# Side-chain swaps in a nanobody against a putative pre-16S rRNA nuclease

The target is a bacterial putative pre-16S rRNA nuclease: MSQKLERILGLDVGTKRIGVAISDPLRVFSREVGLVLRTSDESAYFEIKKICDEYGVLEIVVGVPYNDDGSVGSQAQNCIDFAKPLESFYKVSYYDERFSSQSAEELLRKEGKKYTKNKGLVDIKSACLILQDYLSSHTD

The starting nanobody, numbered sequentially along its chain: DVQLQESGGGLVQAGGSLRLSCAASGSIDDFLIMGWWRQAPGKEREFVARITHSGYILLADSVKGRFTISIDSAENTLALQMNRLKPEDTAVYYCFAYDDDDYWGQGTQVTVSS

Modelled complex:
Amino acid sequence: MSQKLERILGLDVGTKRIGVAISDPLRVFSREVGLVLRTSDESAYFEIKKICDEYGVLEIVVGVPYNDDGSVGSQAQNCIDFAKPLESFYKVSYYDERFSSQSAEELLRKEGKKYTKNKGLVDIKSACLILQDYLSSHTD
Amino acid sequence: DVQLQESGGGLVQAGGSLRLSCAASGSIDDFLIMGWWRQAPGKEREFVARITHSGYILLADSVKGRFTISIDSAENTLALQMNRLKPEDTAVYYCFAYDDDDYWGQGTQVTVSS
Repeated sequence: MSQKLERILGLDVGTKRIGVAISDPLRVFSREVGLVLRTSDESAYFEIKKICDEYGVLEIVVGVPYNDDGSVGSQAQNCIDFAKPLESFYKVSYYDERFSSQSAEELLRKEGKKYTKNKGLVDIKSACLILQDYLSSHTD
Repeated sequence: DVQLQESGGGLVQAGGSLRLSCAASGSIDDFLIMGWWRQAPGKEREFVARITHSGYILLADSVKGRFTISIDSAENTLALQMNRLKPEDTAVYYCFAYDDDDYWGQGTQVTVSS
């Protein structure tokens, strides 16, 4: 019987919505958890902590959309600022989205999803891609 | 256009149970979030329970251990099983669904008598 590893949570932080993904216990694949509505940051932190408690998560990966030149724009700053309080409870790793090999929109287009009805789904798929890239780059 | 219709509300004595159902006019499997909120007289609408498209469930602390949320894909309904009801559970219960647009039902009254 394989030993259970700590699962890792992946977040795609937007201004209104947060896409959430989680690894399997062996940290090989990411899967969708769902969407957290950011009605307030406090309610979002509550939901994220509940997910982490349920699955035994101690590490969170947060995607950061740096500007093309590597500088921190408003979108990247929003992600970092949101994740800062989580650093008190979890190991938070920031994943540079400029190195992503795929886009959530392209994957959804291949699946035939309507783009205008896919904002939340894009956020969830983005979280899955962020986490999957992180897991792949940290495979031994 | 999606329409949500609640059923199963009514009057019940404290300690009793009720099962609420929410029927959707479109496929229930197309929503990213489904859930229940409630509003008591003179109070703001408050969160009760939700389930994500992947099956992750969150319950308000006030209903944990007493309420269960579930999806019945065959019946195309969202359900809320409410056990060990208390007078403070008295409220209008609203079904909620999210698919990048918000959808709310018209509500169903639950009254718990002492």

Every structure and every change in binding described here comes from prediction, not measurement.

## Trial 1: Y98A and Y103H

The Y98A/Y103H variant seems, in the prediction, to bind less strongly than the parent sequence, here the starting nanobody. In the binder's CDR3, Tyr98 rests against target Arg17, Leu35 and Leu37, while Tyr103 only grazes target Lys117. The variant cannot be placed reliably on the target. Losing the Tyr98 ring is the likelier cause, though neither swap is tested alone.

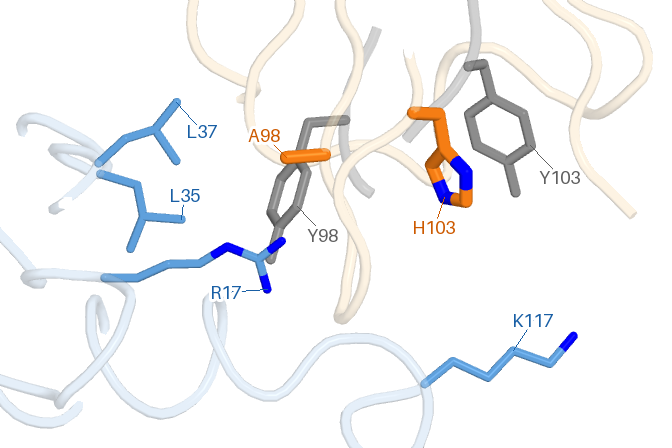
Y98A and Y103H, with old side chains gray, new ones orange, and target Arg17, Leu35, Leu37 and Lys117 blue. Dashes in these pictures mark polar contacts in a single prediction; the text goes by what most predictions agree on, which may be fewer bonds.

## Trial 2: L32D and R50G

When it comes to L32D with R50G, predicted binding gets worse. The binder's CDR1 Leu32 lies against target Gly120 and Leu121, and its CDR2 Arg50 forms a salt bridge with target Glu47. No dependable complex emerges, perhaps because one swap puts charge on a nonpolar patch while the other removes an ion pair.

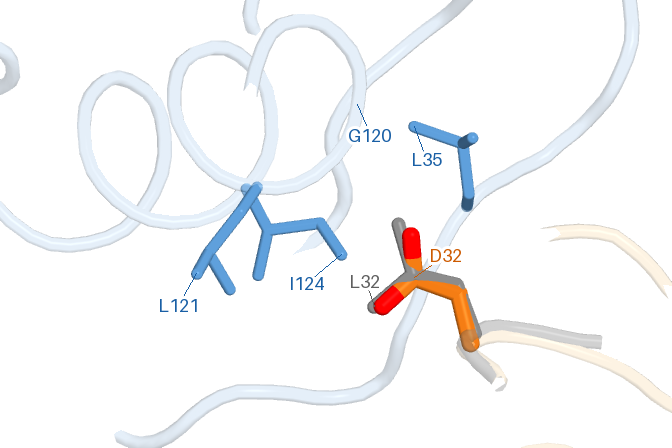
L32D, laid onto the parent's pose, with target Leu35, Gly120, Leu121 and Ile124.

## Trial 3: Y56N and Y98M

Assessed for binding, the Y56N/Y98M variant is predicted to be weaker than the parent sequence. Binder Tyr56, in CDR2, nestles among target Val33, Ile51, Glu54 and Tyr55, while binder Tyr98 covers target Leu35 and Leu37. The variant's position is uncertain, but asparagine and methionine may be poor substitutes for broad rings on these surfaces.

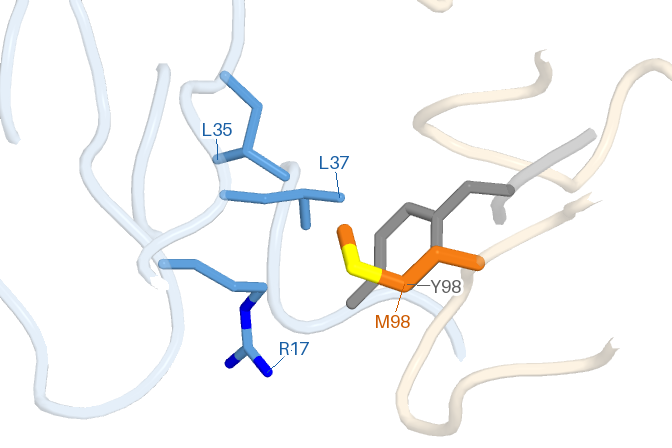
Y98M with target Arg17, Leu35 and Leu37.

## Trial 4: R50N and L58Y

According to the prediction, R50N and L58Y make the binder about as good as before at holding the target, and the parent sequence stays. Binder Asn50 gives up the salt bridge to target Glu47. Nearby in CDR2, Tyr58 keeps leucine's contacts with target Glu47 and Lys50 and adds Phe46. Either the salt bridge matters little or the new packing offsets its loss.

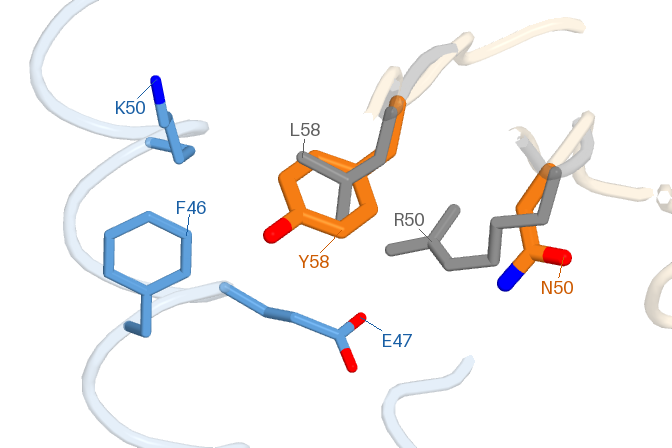
R50N and L58Y with target Phe46, Glu47 and Lys50.

## Trial 5: R50Y and L58P

Checked computationally, R50Y with L58P looks like a downgrade. Binder Arg50 and Leu58 both meet the target helix carrying Glu47, and the variant finds no convincing fit. Since the previous trial tolerates losing arginine, suspicion falls on tyrosine's bulk or proline's constraint on the backbone.

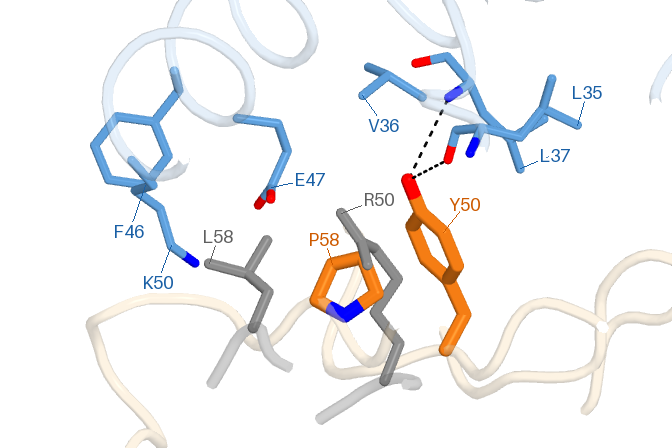
R50Y and L58P with target Leu35, Phe46, Glu47 and Lys50.

## Trial 6: Y56F and L58I

It seems from the model that the Y56F/L58I variant binds far more strongly than the parent sequence, which it now replaces. Binder Phe56 still sits among target Val33, Ile51, Glu54 and Tyr55, and binder Ile58 still meets target Glu47 and Lys50. Elsewhere, binder His53 loses touch with target Ile124. These contacts do not explain the gain. Shedding a hydroxyl may suit the partly nonpolar site, or isoleucine may fit the helix better.

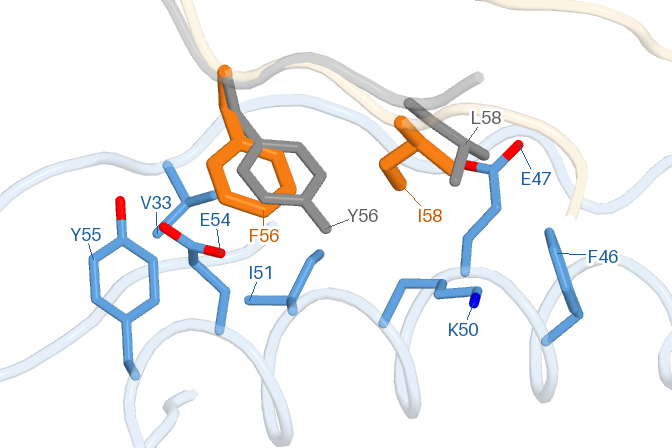
Y56F and L58I with target Val33, Glu47, Lys50, Ile51, Glu54 and Tyr55.

## Trial 7: F56Y and I58Q

With F56Y and I58Q, predicted binding gets far worse. Binder Tyr56 retains target Val33, Ile51 and Tyr55 but loses Glu54, while binder Gln58 leaves target Glu47 and only brushes Lys50. Both swaps add polarity, suggesting that this helix face prefers nonpolar partners despite its charges.

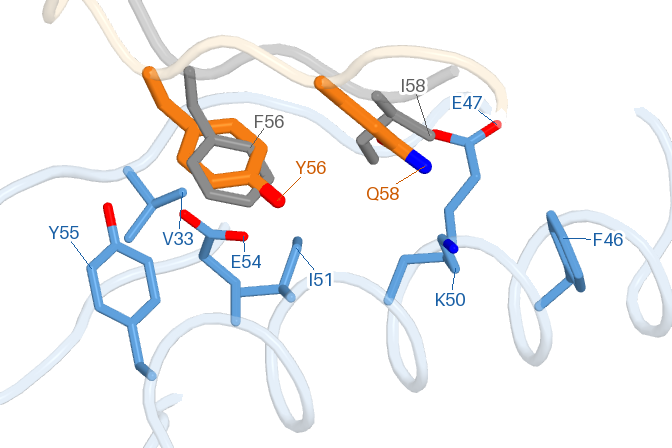
F56Y and I58Q with target Val33, Glu47, Lys50, Ile51, Glu54 and Tyr55.

## Trial 8: H53F

Assessed against the parent sequence, the H53F variant is expected to bind less strongly. In the binder's CDR2, His53 hydrogen-bonds to target Glu32. Phenylalanine cannot, and leans on target Leu121 and Ile124 instead. This lone swap suggests that the polar bond is worth more than the added nonpolar contact.

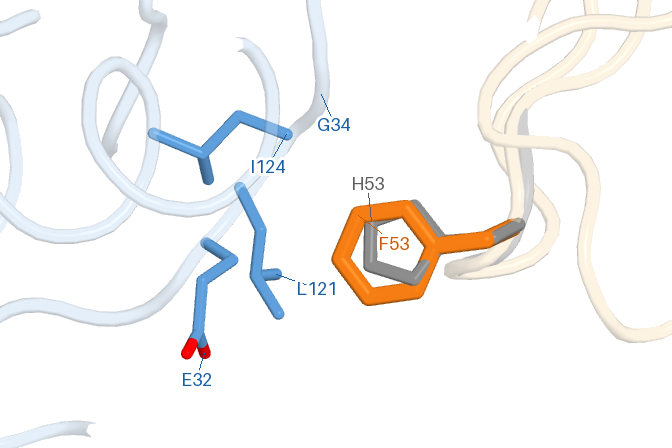
H53F with target Glu32, Gly34, Leu121 and Ile124.

## Trial 9: H53F and F56Y

According to the prediction, H53F and F56Y make the binder far worse at holding the target. The swaps remove the hydrogen-bond partner of target Glu32 and return a hydroxyl to the ring beside target Ile51, leaving the binding mode unresolved. The drop exceeds that for H53F alone, which suggests that binder position 56 prefers phenylalanine to tyrosine.

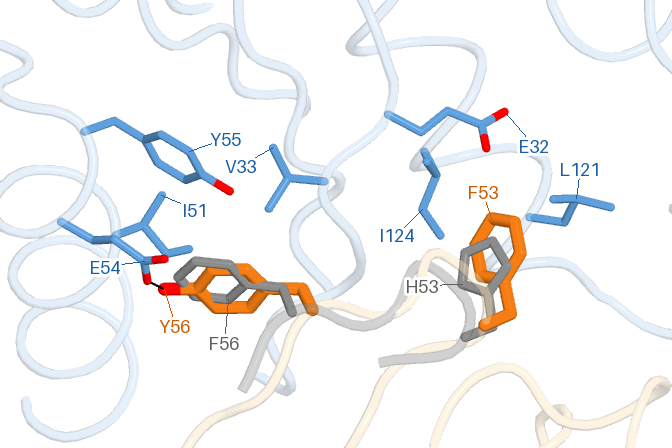
H53F and F56Y with target Glu32, Val33, Ile51, Tyr55 and Ile124.

## Trial 10: H53N and D100L

Checked by computation, H53N with D100L looks like a large downgrade. Binder Asp100, in CDR3, hydrogen-bonds to the backbone of target Asn118, Lys119 and Gly120, where a loop enters a helix. Leucine's side chain cannot make such bonds, and asparagine may not reproduce histidine's bond to target Glu32. The variant's complex is too uncertain to confirm either explanation.

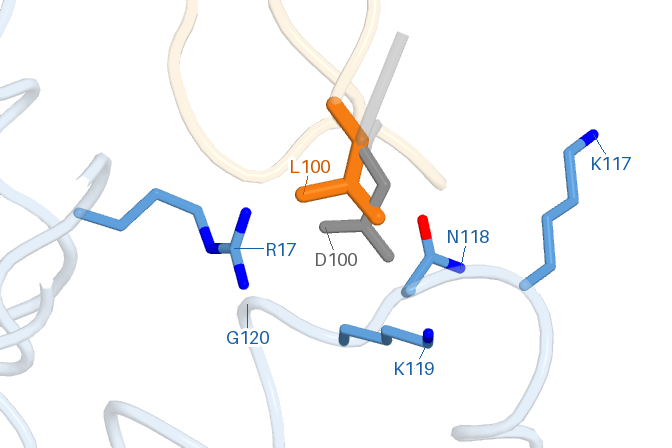
D100L with target Arg17, Lys117, Asn118, Lys119 and Gly120.

## Trial 11: D99N and D100S

The D99N/D100S variant appears, as modelled, to bind far less strongly than the parent sequence. Binder position 99 only skims the target before and after. Binder Ser100 bonds to the backbone of target Lys117 and Lys119, but loses aspartate's close packing and its bonds to target Asn118 and Gly120. A carboxylate probably suits this helix start better, although removing both negative charges near the target's lysines may also count.

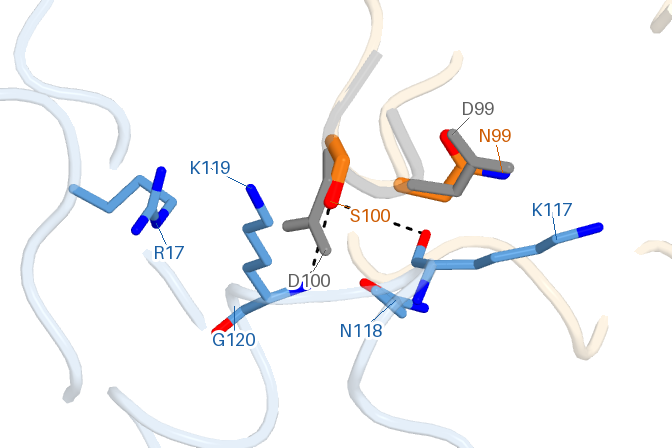
D99N and D100S with target Lys117, Asn118, Lys119 and Gly120.

## Trial 12: R50H and F96S

When it comes to R50H with F96S, predicted binding gets better, and the variant becomes the parent sequence. Binder Arg50 bonds to the backbone of target Leu35 and pairs with Glu47; histidine makes just a hydrogen bond to that glutamate. In CDR3, binder Ser96 gives up phenylalanine's contact with target Leu37.

Elsewhere, binder Leu32 and His53 gain contact with target Ile124, and His53 also settles against target Glu32. Smaller side chains may let the nanobody seat better, but neither swap can be credited alone.

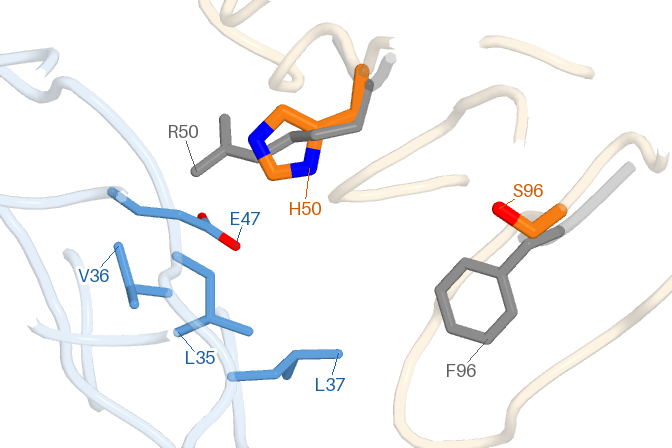
R50H and F96S with target Leu35, Val36, Leu37 and Glu47.

## Trial 13: D99Q and D101W

Assessed for binding, the D99Q/D101W variant is predicted to be far weaker than the parent sequence. In the parent's CDR3, Asp99 and Asp101 both form salt bridges with target Lys117. The variant has no trustworthy placement, plausibly because it loses that attraction, introduces a bulky ring, or both.

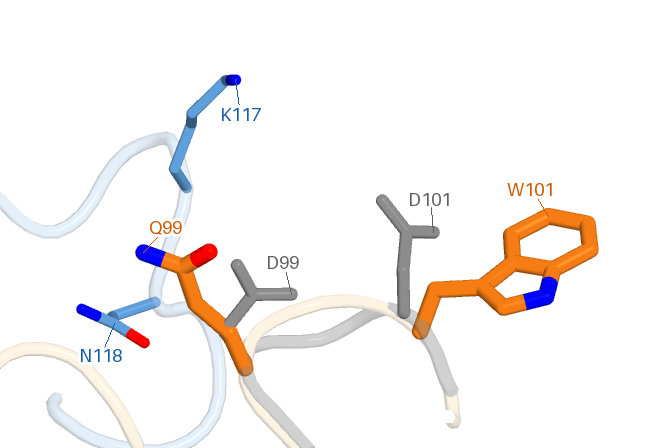
D99Q and D101W with target Lys117 and Asn118.

## Trial 14: T52K

According to the prediction, T52K makes the binder better at holding the target, and the swap joins the parent sequence. Binder Thr52, in CDR2, touches target Gly34 and bonds to the backbone of Val33. Lysine stays against that glycine, bonds instead to the backbone of target Leu35, and forms a salt bridge with target Glu47.

Lys52 thus recovers the interactions once made by binder Arg50. This apparently outweighs packing lost elsewhere on target Arg17, Lys117 and Leu121.

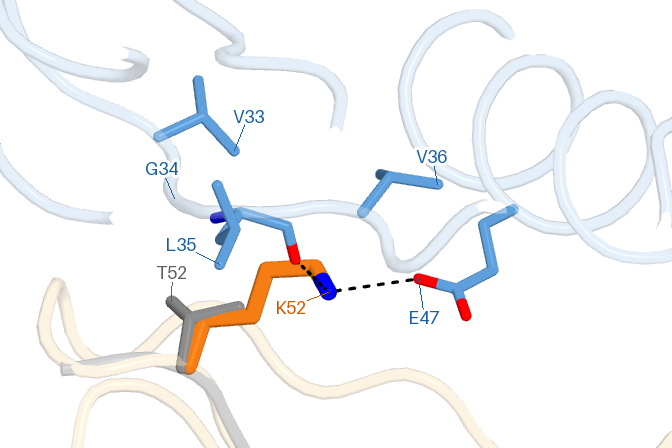
T52K with target Val33, Gly34, Leu35 and Glu47.

## Trial 15: F56R and L59D

Checked computationally, F56R with L59D looks like a severe downgrade. Binder Phe56 occupies the site around target Val33 and Ile51, whereas Leu59, also in CDR2, scarcely reaches target Phe46 and Lys50. No clear bound arrangement results. Replacing the ring with a charged chain is the likelier problem, though L59D may contribute.

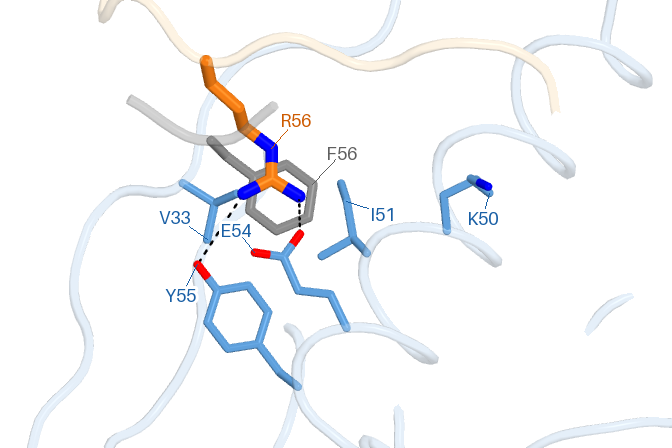
F56R with target Val33, Lys50, Ile51, Glu54 and Tyr55.

## What this target wants from a binder

The best design carries R50H, T52K, Y56F, L58I and F96S. It has a confidently modelled interface and is predicted to bind far better than the starting nanobody.

Its sequence is: DVQLQESGGGLVQAGGSLRLSCAASGSIDDFLIMGWWRQAPGKEREFVAHIKHSGFIILADSVKGRFTISIDSAENTLALQMNRLKPEDTAVYYCSAYDDDDYWGQGTQVTVSS

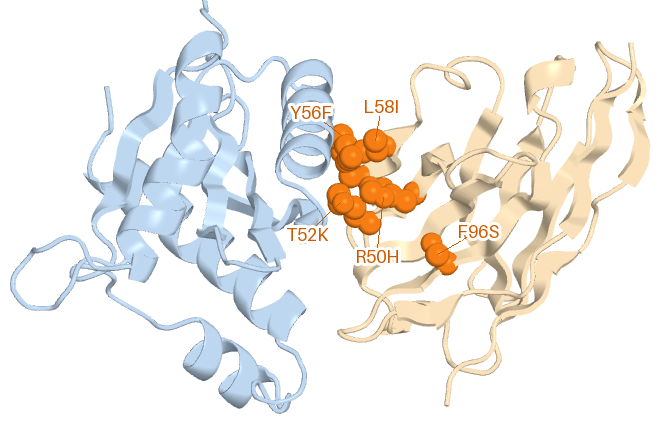
The final complex, with the target pale blue, the binder pale orange and side chains that differ from the start as orange spheres.

The predictions favor a CDR2 that combines polar bonds along the target's strand with nonpolar packing on the neighboring helix. Binder His53 bonds to target Glu32, binder Ser54 to the backbone of target Val33, and binder Lys52 to the backbone of target Leu35. Binder His50 and Lys52 share target Glu47. The preferred packing pair is binder Phe56, against target Val33, Ile51 and Tyr55, with binder Ile58, against target Phe46, Glu47 and Lys50.

Beyond CDR2, they favor keeping binder Ile33 and the Tyr98 ring over target Leu35 and Leu37, nonpolar binder Leu32 beside target Gly120 and Ile124, and the binder's Asp100 at the backbone of target Lys119 and Gly120.

They disfavor trading the His53 hydrogen bond for nonpolar bulk. On the less certain evidence of paired swaps, they also disfavor polar or charged replacements at binder positions 32 and 56, proline or glutamine at 58, removing the ring at 98, and neutralizing the aspartates at 99 to 101.